The starting design is a 63-residue minibinder whose three helices lie against a largely hydrophobic patch on a DUF192 domain-containing protein from Chloroflexota. Every structure and binding effect described here is a computational prediction, not a measurement.

Target sequence: MPSLQIQNLTQPLAQPLNAKYCDTFLCQFRGLMFRRDLATDEGLLLVQKRENRTESAIHMLFMLIDLTVVWIDASYHIVDVKLAQRWHLAYAPQSPAKYVLELPVDRFSEFKIGDQLQFNETNLD

Starting binder sequence: FVEEIIEKLKKKKESAERSGGNLPLAIRILERIIEALEEKGKDLDPEEIIEIAAGVAYEVLYQ

Folding the sequences together gives this model.
Amino acid sequence: MPSLQIQNLTQPLAQPLNAKYCDTFLCQFRGLMFRRDLATDEGLLLVQKRENRTESAIHMLFMLIDLTVVWIDASYHIVDVKLAQRWHLAYAPQSPAKYVLELPVDRFSEFKIGDQLQFNETNLD
Amino acid sequence: FVEEIIEKLKKKKESAERSGGNLPLAIRILERIIEALEEKGKDLDPEEIIEIAAGVAYEVLYQ
């Protein structure tokens, strides 16, 4: 699964952020299930086929940790940010999104609605 | 371990049912996951649980 470096062009991130690229049903259903922790610079990027509210909803079933969840539109602007509680059935964004970024809870304050993000390939073997 | 997972799933199904039945697809997926896990027994590891749950969810969503 390839990784991307995420940058926030609106406000600099406190630490680097590297997210795994996740665009299949199984990858998106599994998400971060049964993970006991995440590294501070670690994330998962769910990539949808199209910009949509309902299709960008996420579940927290089988989760052992809470997450910061960032919804991003096709133009790379943040449209919603939520703290997602483990085992909560579903969260959906307030506006259509094409990307969903799942992060440690302590990264929550680094992402605001309206921020513009940049995704850079870091395909290092 | 599996029985704790099943109990949590049952609680979520009950909670979804109390919400006025506006989540019929989610309730159906939860029900089918619970049935599949109960059928497979007590010695499932997390990967097996994920594969079973994902397979059930896929079938309900895409039949």

Binder helix 3 supplies most of the interface, running from P46 to Y62 across target F34, M33, R30, F29 and F25, with a salt bridge from binder E47 to target R30. Helix 1 covers target F62 and W87, and helix 2 reaches target L61. Both chains have interface residues numbered 61 and 62; mutations always refer to the binder. Each variant is built on the incumbent, the best design so far.

The first variant combines A53I and A54S in helix 3. Both alanines rest against target F29, and A53 also meets target F62. Scored this variant; predicted verdict strongly detrimental. No reliable complex emerges. Isoleucine may be too bulky between the two rings, and serine may put a hydroxyl where it has no partner.

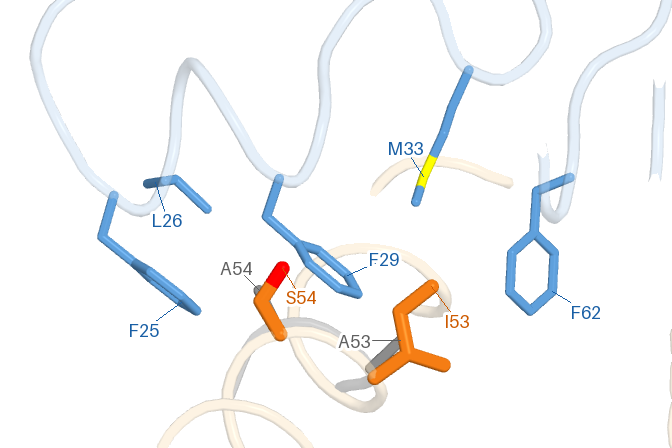
A53I and A54S near target F25, F29, M33 and F62, with old side chains gray, new ones orange and target residues blue. Each close-up shows one of several predicted models, with close polar atoms joined by dashes; a bond that most other predictions lack is treated as absent in the text.

I33M changes a helix 2 residue that grazes target F62, and A54L replaces an alanine lying on target F29. When these enter the incumbent, predicted binding declines sharply. The binder's placement becomes uncertain. Both a polar and a larger nonpolar replacement for A54 have now fared badly, which suggests a tight fit at target F29, although neither came alone.

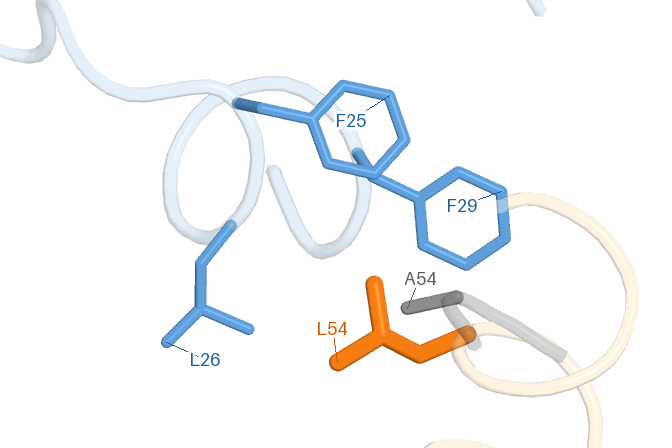
A54L beside target F25, L26 and F29.

I5F alters the helix 1 contact with target F62 and W87, while A53L alters the helix 3 contact with target F29 and F62. If both are introduced, the computed verdict for binding is severe impairment. There is no dependable bound structure. Two enlarged side chains converging on target F62 could crowd it from both helices.

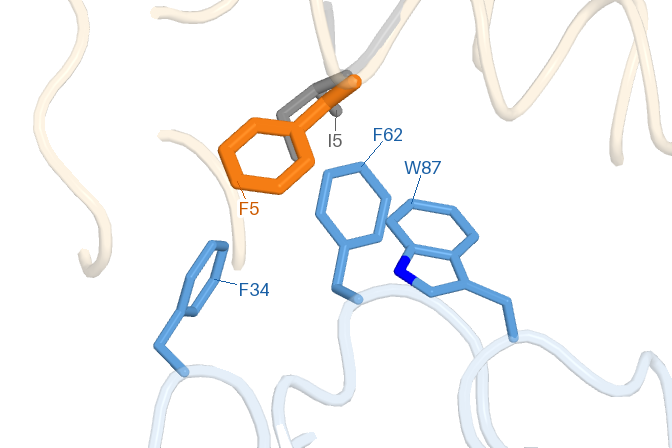
I5F among target F34, F62 and W87.

A26V and L30G both fall in helix 2, where A26 brushes target L89 and L30 leans on target L61. Modelled affinity following these mutations turns out much lower. The complex cannot be placed with confidence. Glycine removes a hydrophobic side chain and favors helices poorly, so a loosened helix 2 is plausible, perhaps worsened by the branched valine.

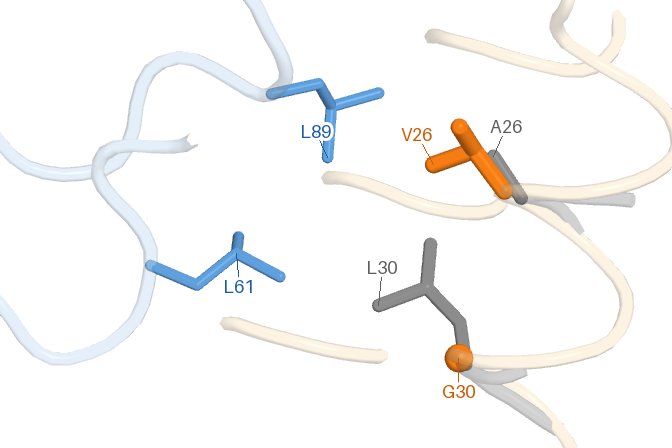
A26V and L30G with target L61 and L89.

K8G removes a helix 1 side chain lying along target W87, and L23F changes a loop residue at the fringe of target L89. Scored the pair; predicted verdict highly detrimental. No trustworthy new contacts can be read. Lysine's aliphatic stem can cover an indole ring, and glycine may cost both that cover and helix stability; the phenylalanine's share is unknown.

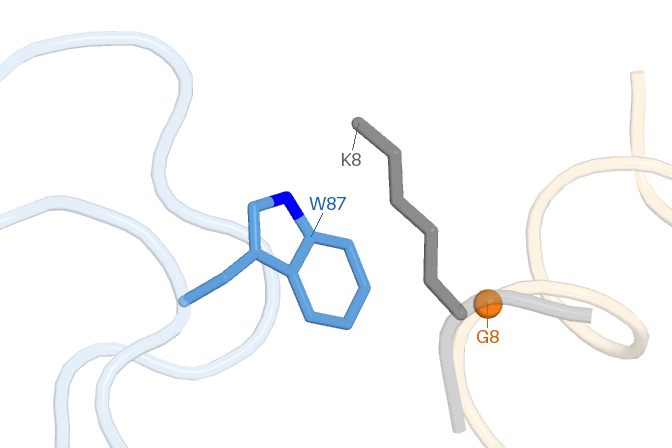
K8G next to target W87.

I50N and A57M sit in helix 3. I50 nestles among target R30, M33 and F34, and A57 faces target F29. When the two are introduced, expected binding declines steeply. The model settles on no clear arrangement. Asparagine is probably a poor substitute in a greasy hollow, and methionine may need more room than target F29 leaves.

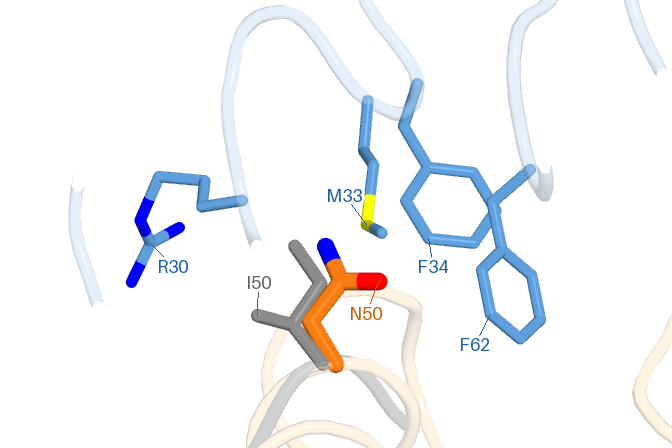
I50N laid onto the incumbent's pose, with target R30, M33, F34 and F62.

I5L and K12Q both change helix 1. I5 contacts target F62 and W87, while K12 lies against that tryptophan and hydrogen-bonds to its backbone. If these are introduced, the predicted verdict is improvement, and the variant becomes the incumbent. Binder L5 keeps both aromatic partners and adds target F34; Q12 retains the hydrogen bond but not the packing in this model. Leucine's shape may suit the aromatic cluster better, though either mutation could be responsible.

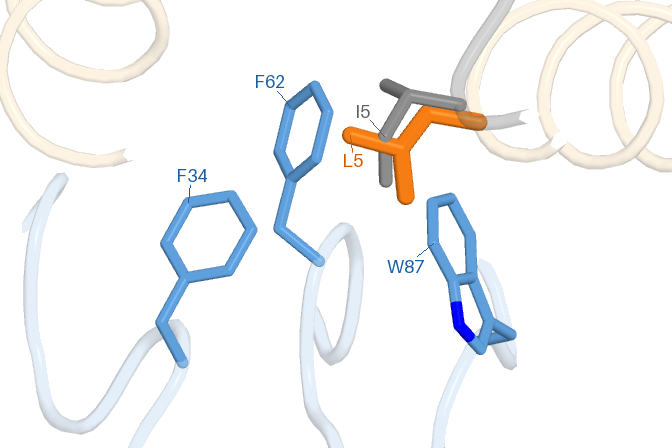
I5L with target F34, F62 and W87.

A16L in helix 1 and L23K in the following loop replace residues that only skim target L89. Computed affinity after these mutations turns out far lower. A well-defined complex is missing. Light contact need not mean spare room: leucine may crowd this corner, while lysine brings charge near a nonpolar target side chain.

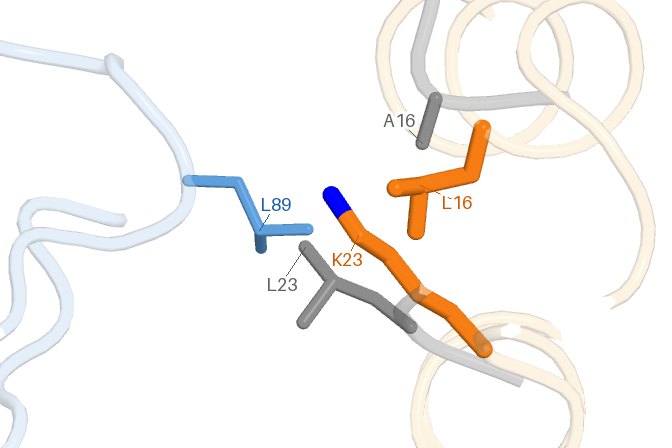
A16L and L23K around target L89.

E7R in helix 1 and R28E in helix 2 reverse two charges at positions with no persistent target contact. Scored this variant; predicted verdict beneficial, so both mutations carry forward. Neither new residue engages the target steadily, and the contacts do not explain the gain. One possibility is better charge pairing within the binder's own helices.

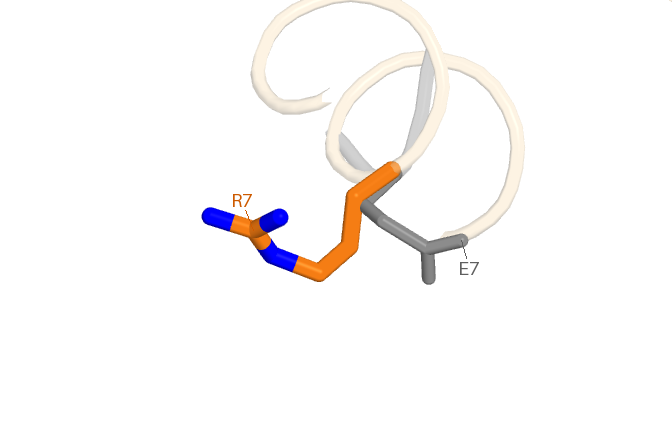
E7R on the binder, with no target residue near enough to be drawn.

K8P replaces the lysine alongside target W87, and Y62F takes the hydroxyl off the helix 3 ring that meets target F25. When these join the incumbent, modelled binding declines heavily. Both new residues keep their partners, but the surroundings shift. Binder Q12 loses its hydrogen bond to the target W87 backbone, and binder A53 loses target F62. Binder Q12, A26 and I33 pick up target H88, L89 and F62, respectively. Proline, lacking a backbone NH, plausibly distorts helix 1 and reseats the binder.

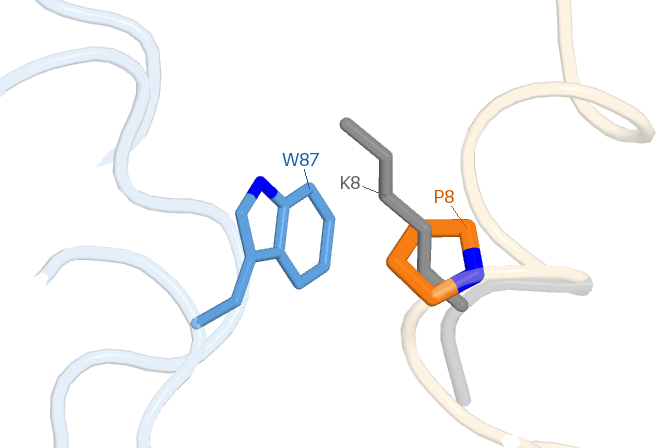
K8P beside target W87.

L9H changes a helix 1 leucine touching target F62 and W87, and I50W changes the isoleucine among target R30, M33 and F34. If both are made, the expected verdict is major impairment. The bound geometry is unresolved. Histidine brings polarity into a hydrophobic contact, and tryptophan may overfill its site. Together with I50N, this hints that binder position 50 needs both moderate size and nonpolar character.

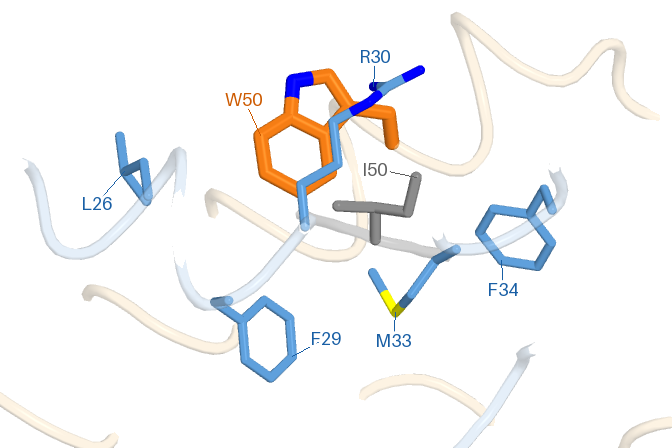
I50W amid target L26, F29, R30, M33 and F34.

F1M replaces the N-terminal ring resting on target F34, paired with another Y62F at the contact with target F25. Predicted affinity following these mutations turns out higher, making this the incumbent. Binder M1 has no lasting target contact, while binder F62 stays against target F25. The contacts leave the gain unexplained, but the terminal ring and the tyrosine hydroxyl both look dispensable. That also points toward proline as the problem in the earlier Y62F variant.

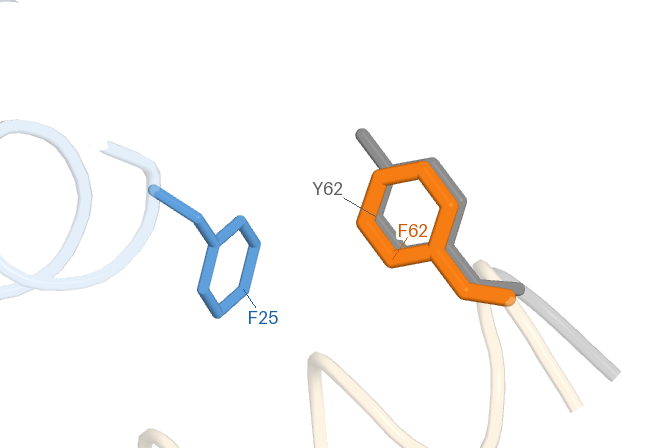
Binder Y62F beside target F25.

L9I and A16L lie in helix 1, where L9 meets target F62 and W87 and A16 is just within reach of target L89. Scored the combination; computed verdict strongly detrimental. No credible docking results. Isoleucine preserves hydrophobicity but branches nearer the backbone, which may spoil the fit. A16L has appeared in a poor variant before, however, and could account for the drop.

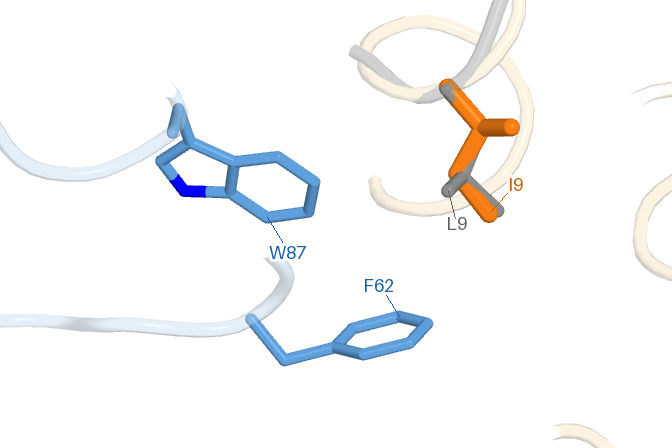
L9I with target F62 and W87.

L9Q and A16I revisit the same leucine on target F62 and W87 and the same alanine near target L89. When they are introduced, predicted binding falls a long way. The interface cannot be reliably described. Glutamine would offer the aromatic pair a polar amide, and isoleucine again adds bulk at binder position 16; either could be harmful.

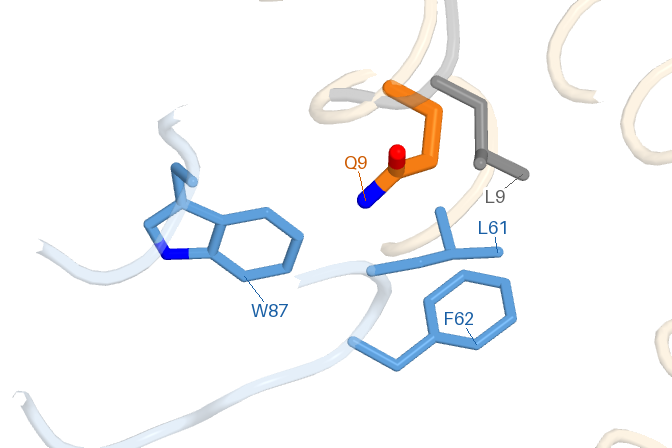
L9Q near target L61, F62 and W87.

A16M lengthens the side chain bordering target L89, and F62W enlarges the binder ring on target F25. If these are introduced, the modelled verdict is severe impairment. The binder finds no convincing seat. Even flexible methionine may not fit at position 16, and an indole may be too wide for a site that accepts tyrosine or phenylalanine.

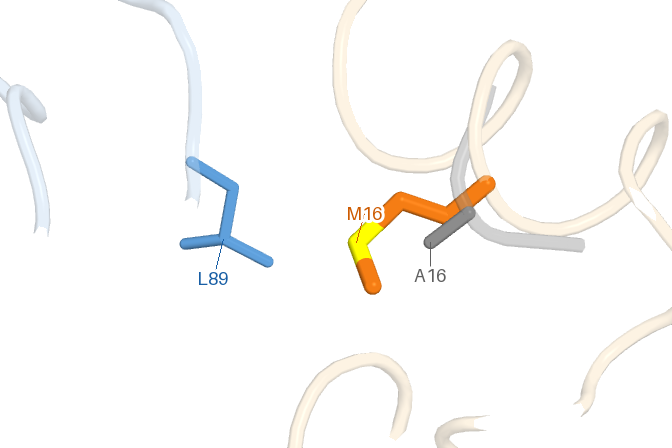
A16M next to target L89.

K8V and A54M replace the lysine along target W87 and an alanine against target F29. Expected affinity after this pair turns out much lower. The placement is too doubtful to assign contacts. Valine, like glycine and proline before it, suits a helix less well than lysine, and methionine would strain the apparently close approach to target F29.

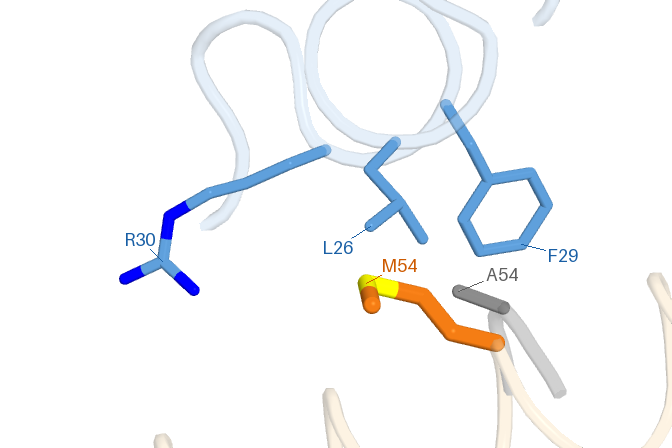
A54M with target L26, F29 and R30.

A16T changes the alanine at the edge of target L89, while I49E changes a helix 3 residue touching target F34 and F62. Scored this variant; predicted verdict very detrimental. No firm binding mode appears. Burying a carboxylate between two phenyl rings is likely costly, and threonine's branching may add trouble in helix 1.

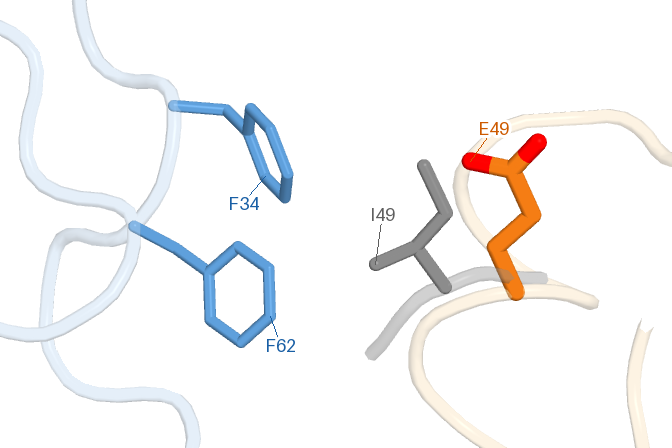
I49E superimposed on the incumbent's pose, with target F34 and F62.

A26I enlarges the helix 2 alanine that brushes target L89, and A57L enlarges the helix 3 alanine on target F29. When both enter the incumbent, computed binding declines greatly. Binder I26 now presses on target L89, L57 spans target F25 and F29, and M1 reaches target F34, but binder L30 loses target L61. The added bulk may prop the helices out of their earlier seating, so new contacts need not mean a better fit.

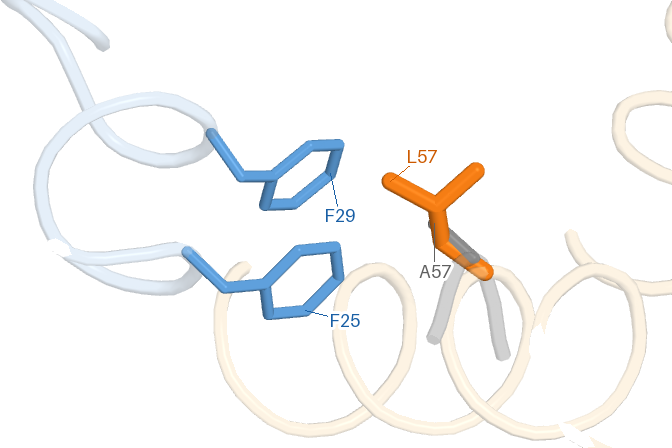
A57L beside target F25 and F29.

A16Y puts a ring where alanine skims target L89, and Y58M removes a helix 3 ring lying against target F25. If both are introduced, the predicted verdict is marked impairment, far below the incumbent. The complex is left ill-defined. Crowding at binder position 16 would fit the earlier variants, and lost aromatic packing may contribute.

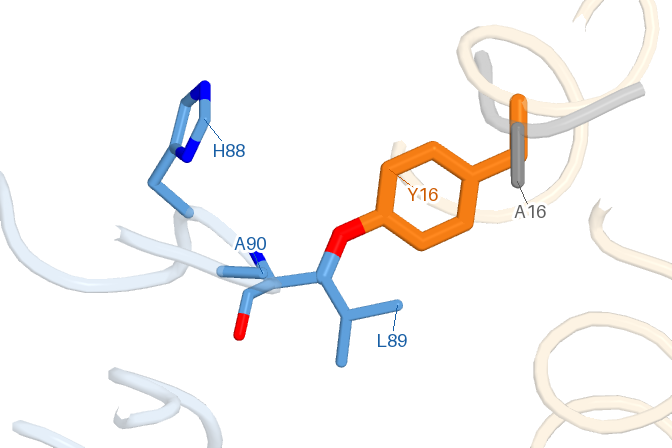
A16Y near target H88, L89 and A90.

The best design overall is the incumbent carrying F1M, I5L, E7R, K12Q, R28E and Y62F. It is predicted to bind far better than the start, with a confidently modelled interface. In its final model, binder Q12 lies against target W87 and hydrogen-bonds to the backbones of target W87 and L89, while binder L30 touches target L61 and L89.

Final binder sequence: MVEELIRKLKKQKESAERSGGNLPLAIEILERIIEALEEKGKDLDPEEIIEIAAGVAYEVLFQ

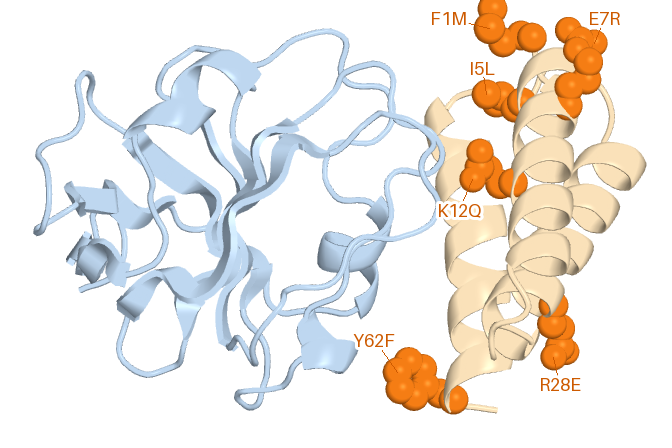
The whole final complex, with the target pale blue, the binder pale orange and side chains that differ from the start as orange spheres.

The predictions favor a closely fitted hydrophobic face over this target's aromatic residues. Because mutations came in pairs, preferences at single positions remain inferences. On binder helix 3, they favor mid-sized aliphatic residues, I49 against target F34 and F62 and I50 among target R30, M33 and F34, followed by alanines at 53, 54 and 57 that leave room for target F29. Binder Y58, L61 and F62 gather around target F25. Binder P46 on target F34 and the salt bridge from binder E47 to target R30 persist, though neither position was varied.

On the other helices, the favored arrangement has leucines at binder 5 and 9 against target F62 and W87, a long, helix-friendly side chain at 8, a hydrogen-bond donor at 12 for the target's loop backbone, and leucine at 30 against target L61. The predictions argue against enlarging binder alanines 16, 26, 53, 54 and 57, placing polar or charged groups at 9, 49 or 50, introducing oversized rings at 5, 50 or 62, and putting glycine or proline in the middle of the contacting helices.